The target is a polymerase nucleotidyl transferase domain-containing protein.

Target sequence: MMPMPTVEQKIRWLVDDLQAYGPERIILFGSAARGEDDEASDLDVVIVKRTSTPFVQRGVDAVRHLRPALGAVDLFVYTPEEFQRMIEDESPFLQRAVTEGRVLYEKAA

Starting binder: EEEEEEEEEAERAAIEMVFRTLKRHFPDDYPELEELEKSVPGLDIDEIWERLRALNEKLEREAEERRAQ

This is the structural model for those sequences.
């Protein structure tokens, strides 16, 4: 019987697996980012990535890179331009993700 | 056969994730998203995606119209 992964192990796997997807930034938010999570909880993640696919398809494309042991995740993928616009427009969702979130990865310039 | 079952299970999980993310992205349209979600058991995978793409486009258009008012 394999032990259940810790939240920190899941985070490490998430960042590693998403490298092939080519994100520019990965932000963890929600209960895991606040340290209020346990190993059974879902991960909430914002991904910033340049793409021309519609929003509804982006999370599916990204999740195909993740190993099954990560369990349930919620992936919100925005282009850099969408991310910037939504922040400037004070989107309640993204404002919460950015202010409470933890940047897990950012591509070097 | 085991690979096909894993692929279908993964596709179903992805569909569930899409519903969860759309509901948080479009909170004002939760009931319409819920109605589509309820119909999922009667639809094949390709039809589910077709309807999800159409609904996403509609909701994005409506959200842009609300911002313009």
């Amino acid at each position: 019987m394999m032990p259940m992964p810790t939240v920190e192990q899941k985070i490490r796997w998430l960042v590693d697996d998403l490298q092939a997807y080519g994100p520019e930034r990965i932000i963890l938010f929600g209960s895991a980012a606040r340290g209020e999570d346990d190993e059974a909880s879902d991960l909430d993640v914002v991904i910033v990535k340049r793409t021309s696919t519609p929003f509804v398809q982006r999370g599916v494309d990204a999740v195909r890179h993740l190993r099954p042991a990560l369990g349930a995740v919620d992936l919100f993928v925005y282009t850099p331009e969408e991310f910037q616009r939504m922040i400037e427009d004070e989107s309640p969702f993204l404002q919460r993700a950015v202010t409470e979130g933890r940047v897990l990865y950012e591509k070097a310039a | 056969e085991e690979e096909e079952e894993e692929e279908e299970e993964a596709e179903r999980a992805a569909i569930e994730m899409v519903f969860r993310t759309l509901k948080r992205h479009f909170p004002d349209d939760y009931p319409e998203l819920e109605e589509l979600e309820k119909s999922v058991p009667g639809l094949d995978i390709d039809e589910i995606w077709e309807r999800l793409r159409a609904l996403n486009e509609k909701l994005e258009r409506e959200a842009e119209e609300r911002r313009a008012q």

All structures and binding outcomes here are computed predictions, with no experimental measurements behind them.

In the binder's first helix, V18 grazes target V56 and V60, while R20 forms a salt bridge with target D74 and a hydrogen bond to the V73 backbone. What do V18->L and R20->Y do?

Result: The variant is a much poorer predicted binder, with no reliable placement on the target. Tyrosine lacks the charge to pair with D74, a plausible cause, though the larger leucine may contribute.

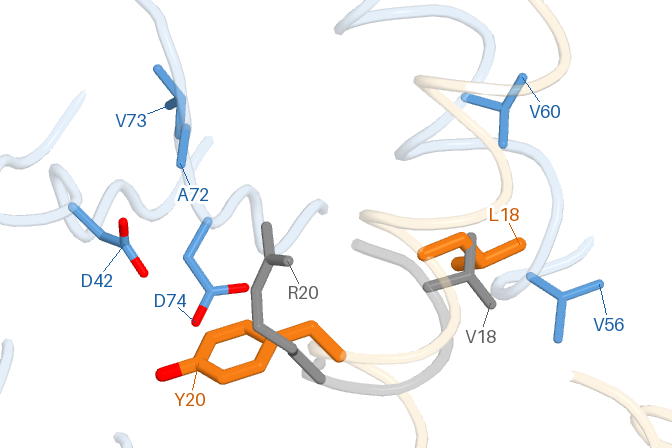
R20->Y and V18->L near target V56, V60, V73 and D74, with old side chains gray, new ones orange and target residues blue. Only one of the repeated predictions is pictured each time, with dashes for its possible hydrogen bonds; the discussion ignores those that don't recur across predictions.

On the same helix, M17 lies against target G59, V63, V73, D74 and L75, and L22 against target F55. How does a variant with M17->H and L22->I fare?

Result: Predicted binding is far poorer, and the pose is uncertain. A rigid, polar ring may suit this largely nonpolar patch less than flexible methionine does.

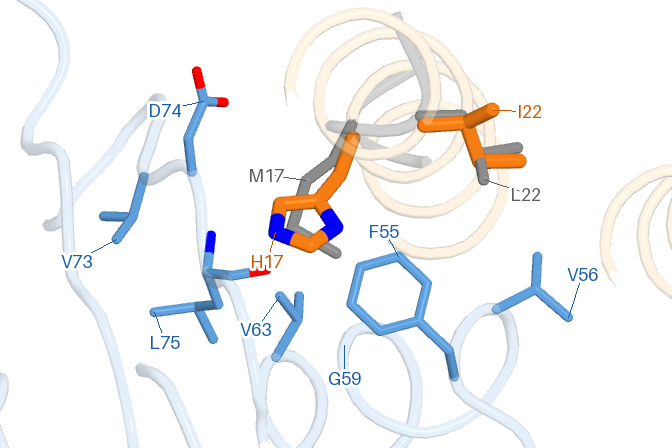
M17->H and L22->I beside target F55, G59, V63, V73 and L75.

Binder T21, in the first helix, touches target D74 and F76, whereas E34, in the second, makes no lasting contact. What follows from T21->V and E34->D?

Result: This is a better predicted binder and becomes the running best. V21 keeps threonine's contacts and adds target F55. Swapping a hydroxyl for a methyl probably suits the aromatic neighbors, although D34, still without a contact, cannot be excluded.

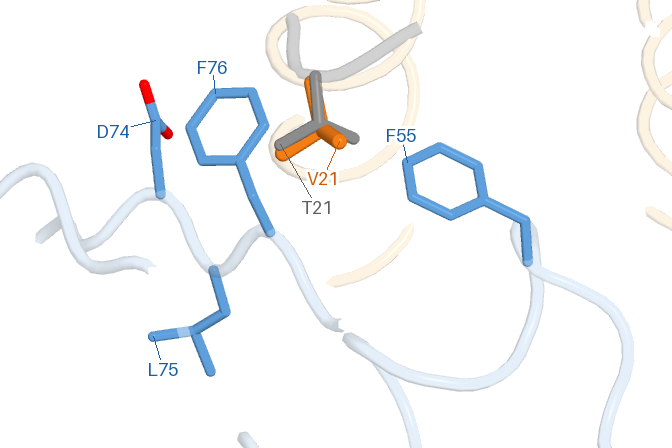
T21->V with target F55, D74 and F76.

In the running best, first-helix R24 pairs with target D44 and D74 and rests on F76. What if R24->W accompanies M17->I, at the methionine spanning target G59 to L75?

Result: A much poorer predicted binder emerges, without a dependable pose. Tryptophan cannot form the salt bridges, and branched isoleucine may lack methionine's reach.

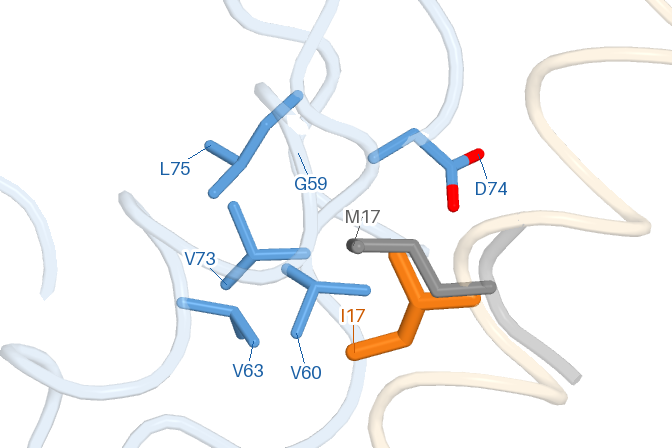
M17->I among target G59, V63, V73, D74 and L75.

Binder E11, in the first helix, forms a salt bridge with target R64. How does E11->D perform with M17->Y, at the methionine lying on target V63 and V73?

Result: The pair makes a far poorer predicted binder. The shorter D11 loses R64. Y17 touches target G59 and V60 and hydrogen-bonds to the L75 backbone, but leaves V63 and V73. Binder R20, V21 and W49 also lose contacts, suggesting that the bulky ring shifts the binder.

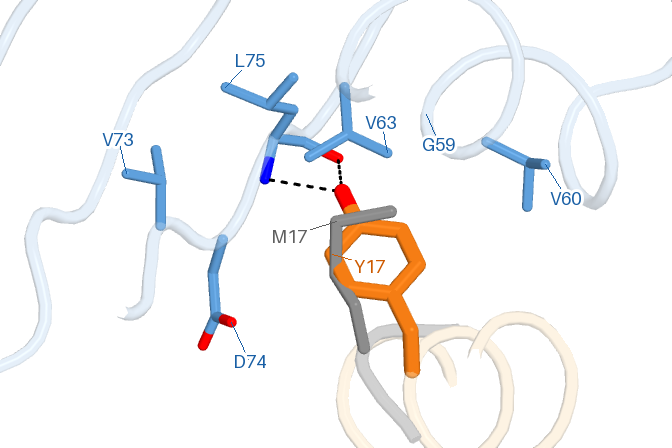
M17->Y with target G59, V60, V63, V73 and L75.

First-helix A14 sits against target V60, and third-helix R53 brushes target V56 and Q57. What is the effect of A14->E and R53->Q?

Result: Predicted binding is about the same, so neither is kept. E14 adds target V63 and a salt bridge with R64, while Q53 remains peripheral. Losses may offset the gain: binder E11 gives up R64, R20 its backbone hydrogen bond, and R24 its bridge to D74.

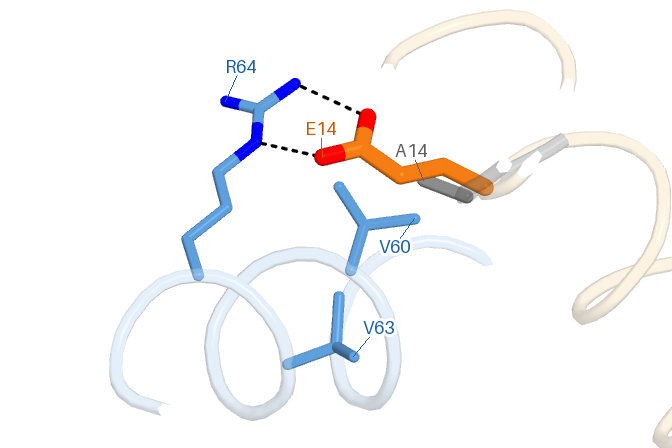
A14->E beside target V60, V63 and R64.

Binder W49, in the third helix, leans on target V60, and M17 covers the patch around target V63 and V73. What comes of M17->Q and W49->F?

Result: The variant is a poorer predicted binder. F49 still meets V60, but Q17 trades methionine's packing for a hydrogen bond to the target L75 backbone. Similar length apparently does not make up for a polar tip.

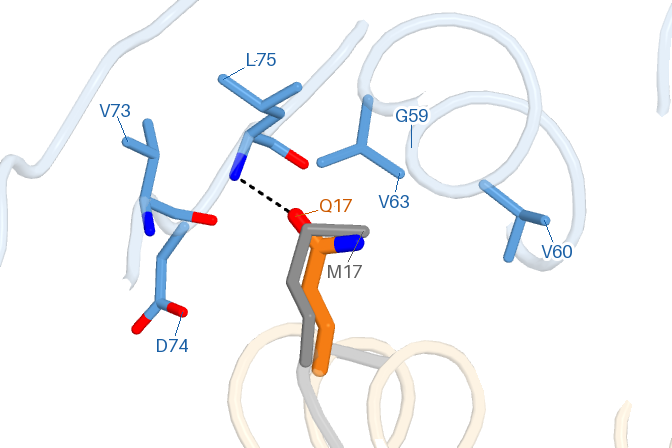
M17->Q near target V63, V73 and L75.

With binder R20 holding target V73 and D74, and W49 touching target V60, what happens under R20->H and W49->V?

Result: Predicted binding becomes much poorer. H20 touches and hydrogen-bonds to D74 but forms no salt bridge, and the small V49 only skims target V56 and Q57. Weakening both sites together may explain the large drop.

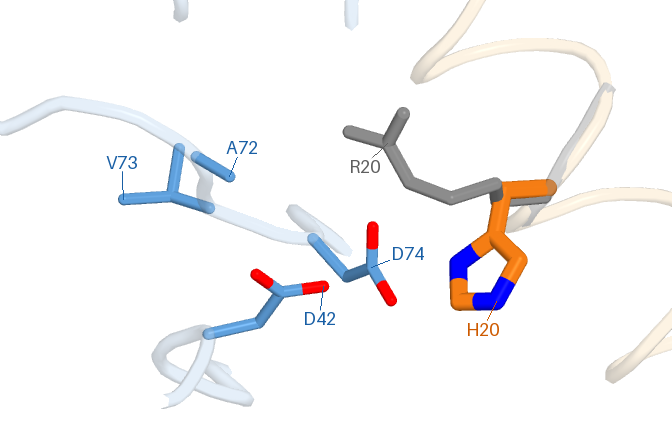
R20->H next to target V73 and D74.

Binder V18 has only slight contact with target V56 and V60, while R24 bridges to target D44 and D74. Where do V18->A and R24->L lead?

Result: They give a poorer predicted binder. A18 just grazes V56, and L24 lies on target F76 without either salt bridge. The missing charge is the likelier cause.

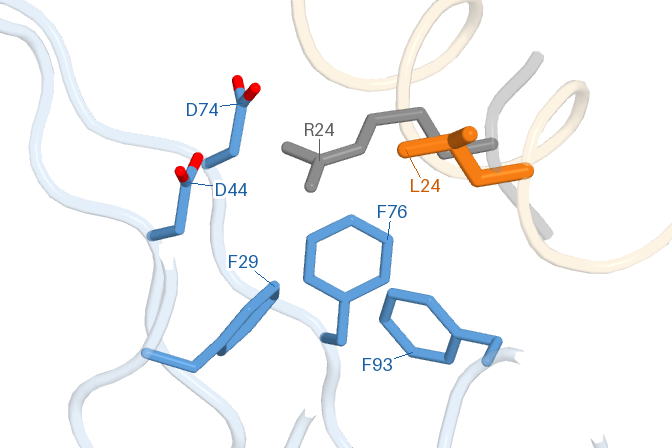
R24->L with target D44, D74 and F76.

First-helix H25 nestles against target F55, Y78 and M86 and hydrogen-bonds to Y78; second-helix K38 has no stable contact. How do H25->E and K38->A affect the design?

Result: It becomes a much poorer predicted binder. E25 retains F55 and Y78, hydrogen bond included, but loses M86, and A38 makes no contact. Placing a negative charge among largely nonpolar side chains is probably costly.

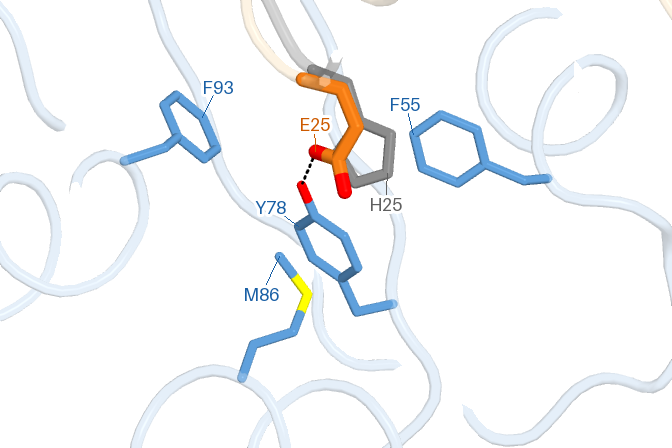
H25->E among target F55, Y78 and M86.

Third-helix L52 lightly touches target V56. What is expected when L52->M joins R20->M, at the arginine paired with target D74?

Result: This variant is a far poorer predicted binder and has no trustworthy pose. Methionine offers a long chain but neither charge nor hydrogen-bond donors, which may matter beside D74.

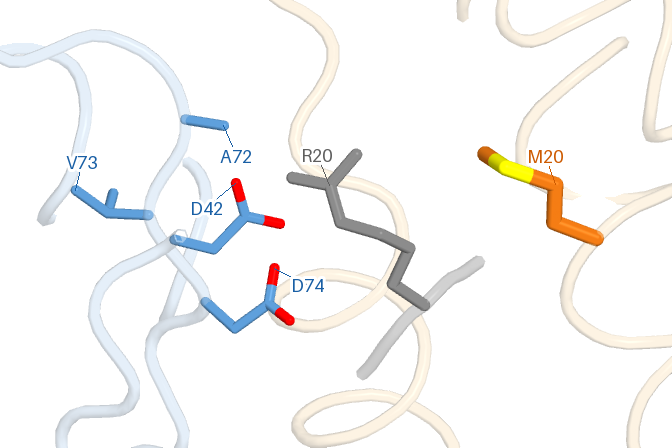
R20->M, overlaid on the running best's pose, near target V73 and D74.

Binder H25 contacts target F55, Y78 and M86, and third-helix N56 rests on target V56. What about H25->Q with N56->H?

Result: Predicted binding is essentially unchanged, and the running best stays. Q25 keeps only Y78, including the hydrogen bond, while H56 touches target F55 as well as V56. Neutral glutamine may be easier to accommodate than glutamate, or H56 may compensate.

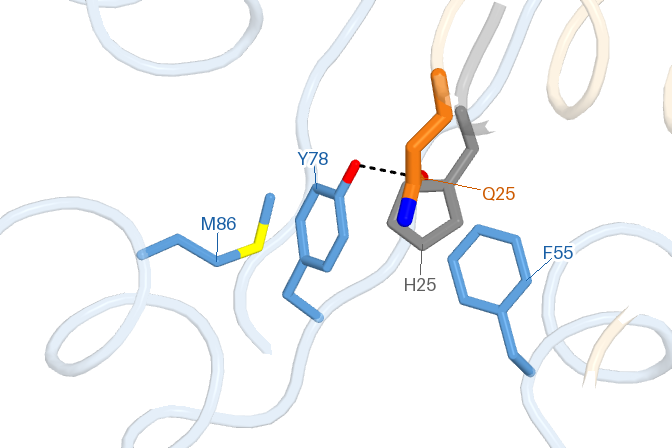
H25->Q beside target F55, Y78 and M86.

Binder R20 and R24 both pair with target D74, and R24 also with D44. How does the design respond to R20->H and R24->M?

Result: A poorer predicted binder results. H20 hydrogen-bonds to D74 and M24 lies against target F76 and F93, but neither forms a salt bridge. The added nonpolar contact seems insufficient to replace charge pairing.

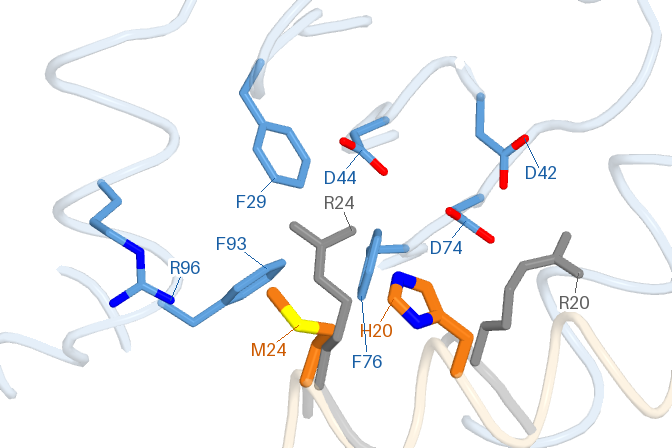
R24->M and R20->H with target D44, D74, F76 and F93.

Binder A14 touches target V60, and L22 touches target F55. What do A14->L and L22->V produce?

Result: The design is a poorer predicted binder. L14 meets target V63 instead of V60, and binder M17 loses V63 and L75. The shorter V22 hardly reaches target F55 and V56. Crowding near M17 and looser packing at 22 could each contribute.

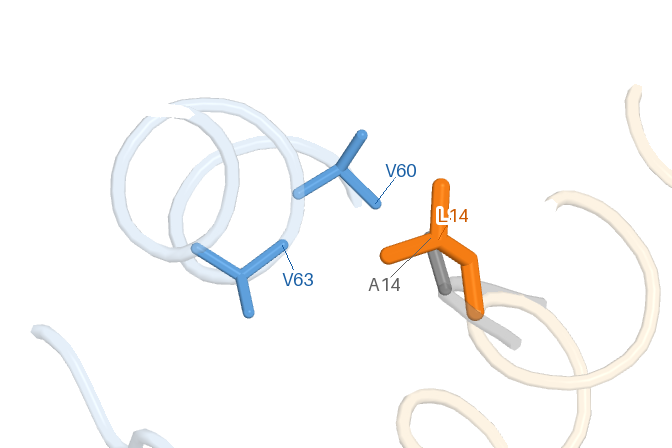
A14->L near target V60 and V63.

Binder L22 and N56 contact the neighboring target residues F55 and V56, respectively. How do L22->F and N56->L compare?

Result: Together they make a poorer predicted binder. Both new side chains lie on V56, and position 22 loses F55. Leucine's shape may matter more here than extra hydrophobic bulk.

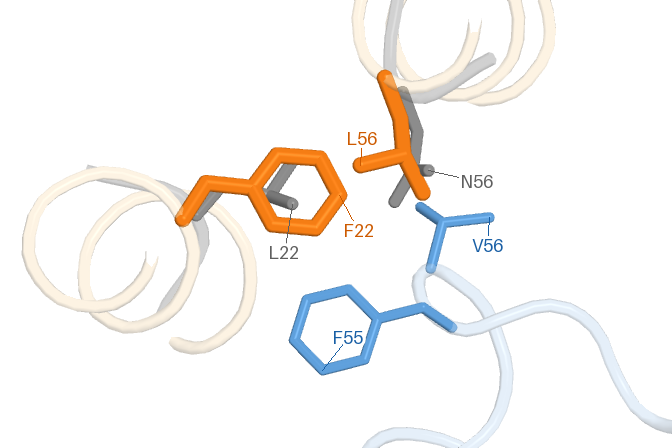
N56->L and L22->F beside target F55 and V56.

Binder R20 engages target D74 and the V73 backbone, while R24 engages target D44, D74 and F76. What changes with R20->K and R24->K?

Result: Predicted binding is poorer. The salt bridges survive and K20 adds target D42, although the V73 hydrogen bond goes. The contacts do not clearly explain the decline; arginine's broad, flat tip may offer something beyond charge.

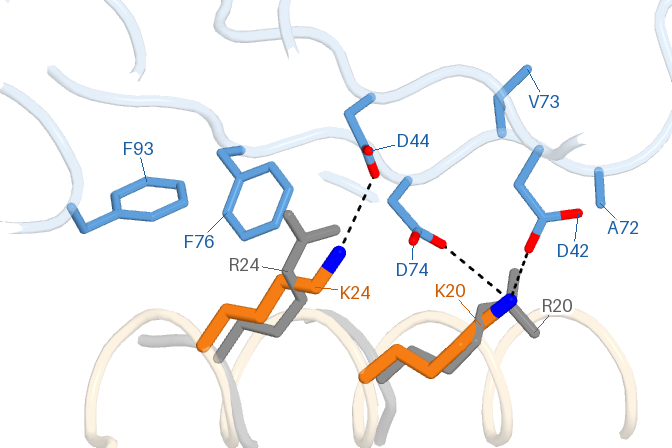
R24->K and R20->K with target D42, D44, V73, D74 and F76.

Binder E4, at the start of the first helix, makes no persistent contact, and A14 touches target V60. What does pairing E4->P with A14->E do?

Result: It yields a better predicted binder, and both substitutions enter the running best. E14 again lies along target V60, V63 and R64, taking over the R64 salt bridge from binder E11, with the same losses at R20 and R24. Since A14->E brought no gain alongside R53->Q, the partner substitution appears to matter. P4 touches no target residue but may favor the helix's first turn.

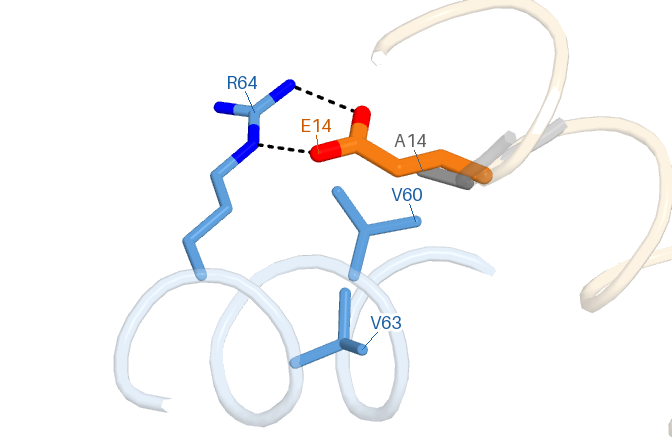
A14->E against target V60, V63 and R64.

Neither binder E3, in the opening loop, nor A10, in the first helix, is in regular contact with the target. What is the outcome of E3->S and A10->R?

Result: The variant is a better predicted binder and replaces the running best. S3 makes no contact, binder L22 gains target V56, and R10 sits near target R64, a normally unfavorable meeting of like charges. These contacts leave the gain largely unexplained. Serine might cap the helix, and R10 might stabilize it through nearby binder glutamates.

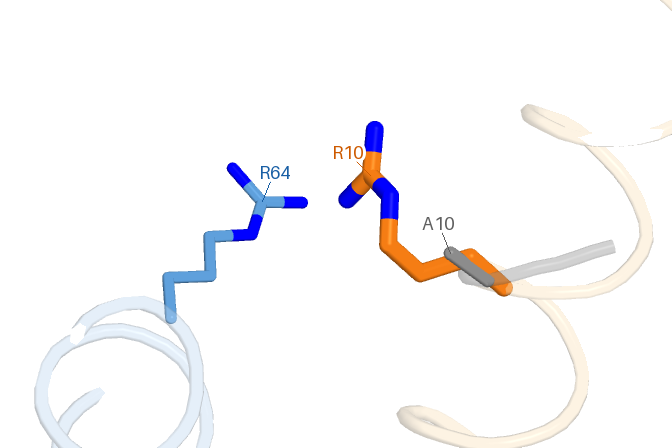
A10->R near target R64.

The best design overall carries E3->S, E4->P, A10->R, A14->E, T21->V and E34->D. It is a far better predicted binder than the start, with a confidently modelled interface.

Final sequence: EESPEEEEERERAEIEMVFRVLKRHFPDDYPELDELEKSVPGLDIDEIWERLRALNEKLEREAEERRAQ

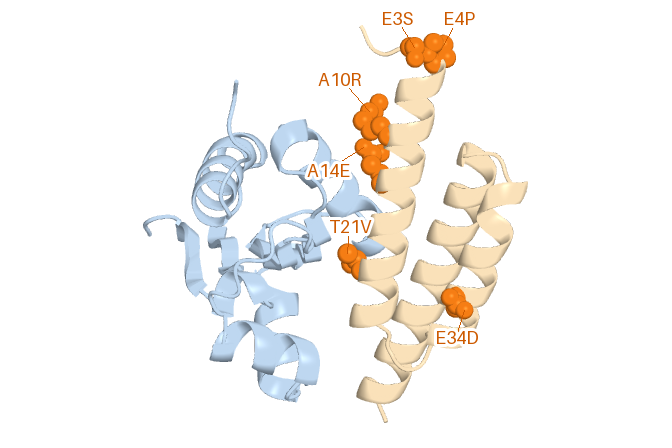
The whole final complex, with the target pale blue, the binder pale orange and side chains that differ from the start shown as orange spheres.

The predictions favor a binder whose first helix carries most of the interface, though substitutions were tested in pairs and individual roles remain inferred. Position 17 calls for flexible, nonpolar methionine over target G59, V63 and V73. Valine at 21 and leucine at 22 suit target F55, with V21 also meeting F76. Arginines at 20 and 24 answer target D74 and D44, and glutamate at 14 can pair with target R64. Position 25 favors a neutral hydrogen-bonding partner for target Y78, such as histidine, while a large aromatic residue at 49 covers target V60.

The predictions disfavor rings, branching or polar groups at 17, replacing the arginines at 20 and 24 (even with a pair of lysines), reshaping L22, placing a negative charge at 25 and shrinking W49 to valine.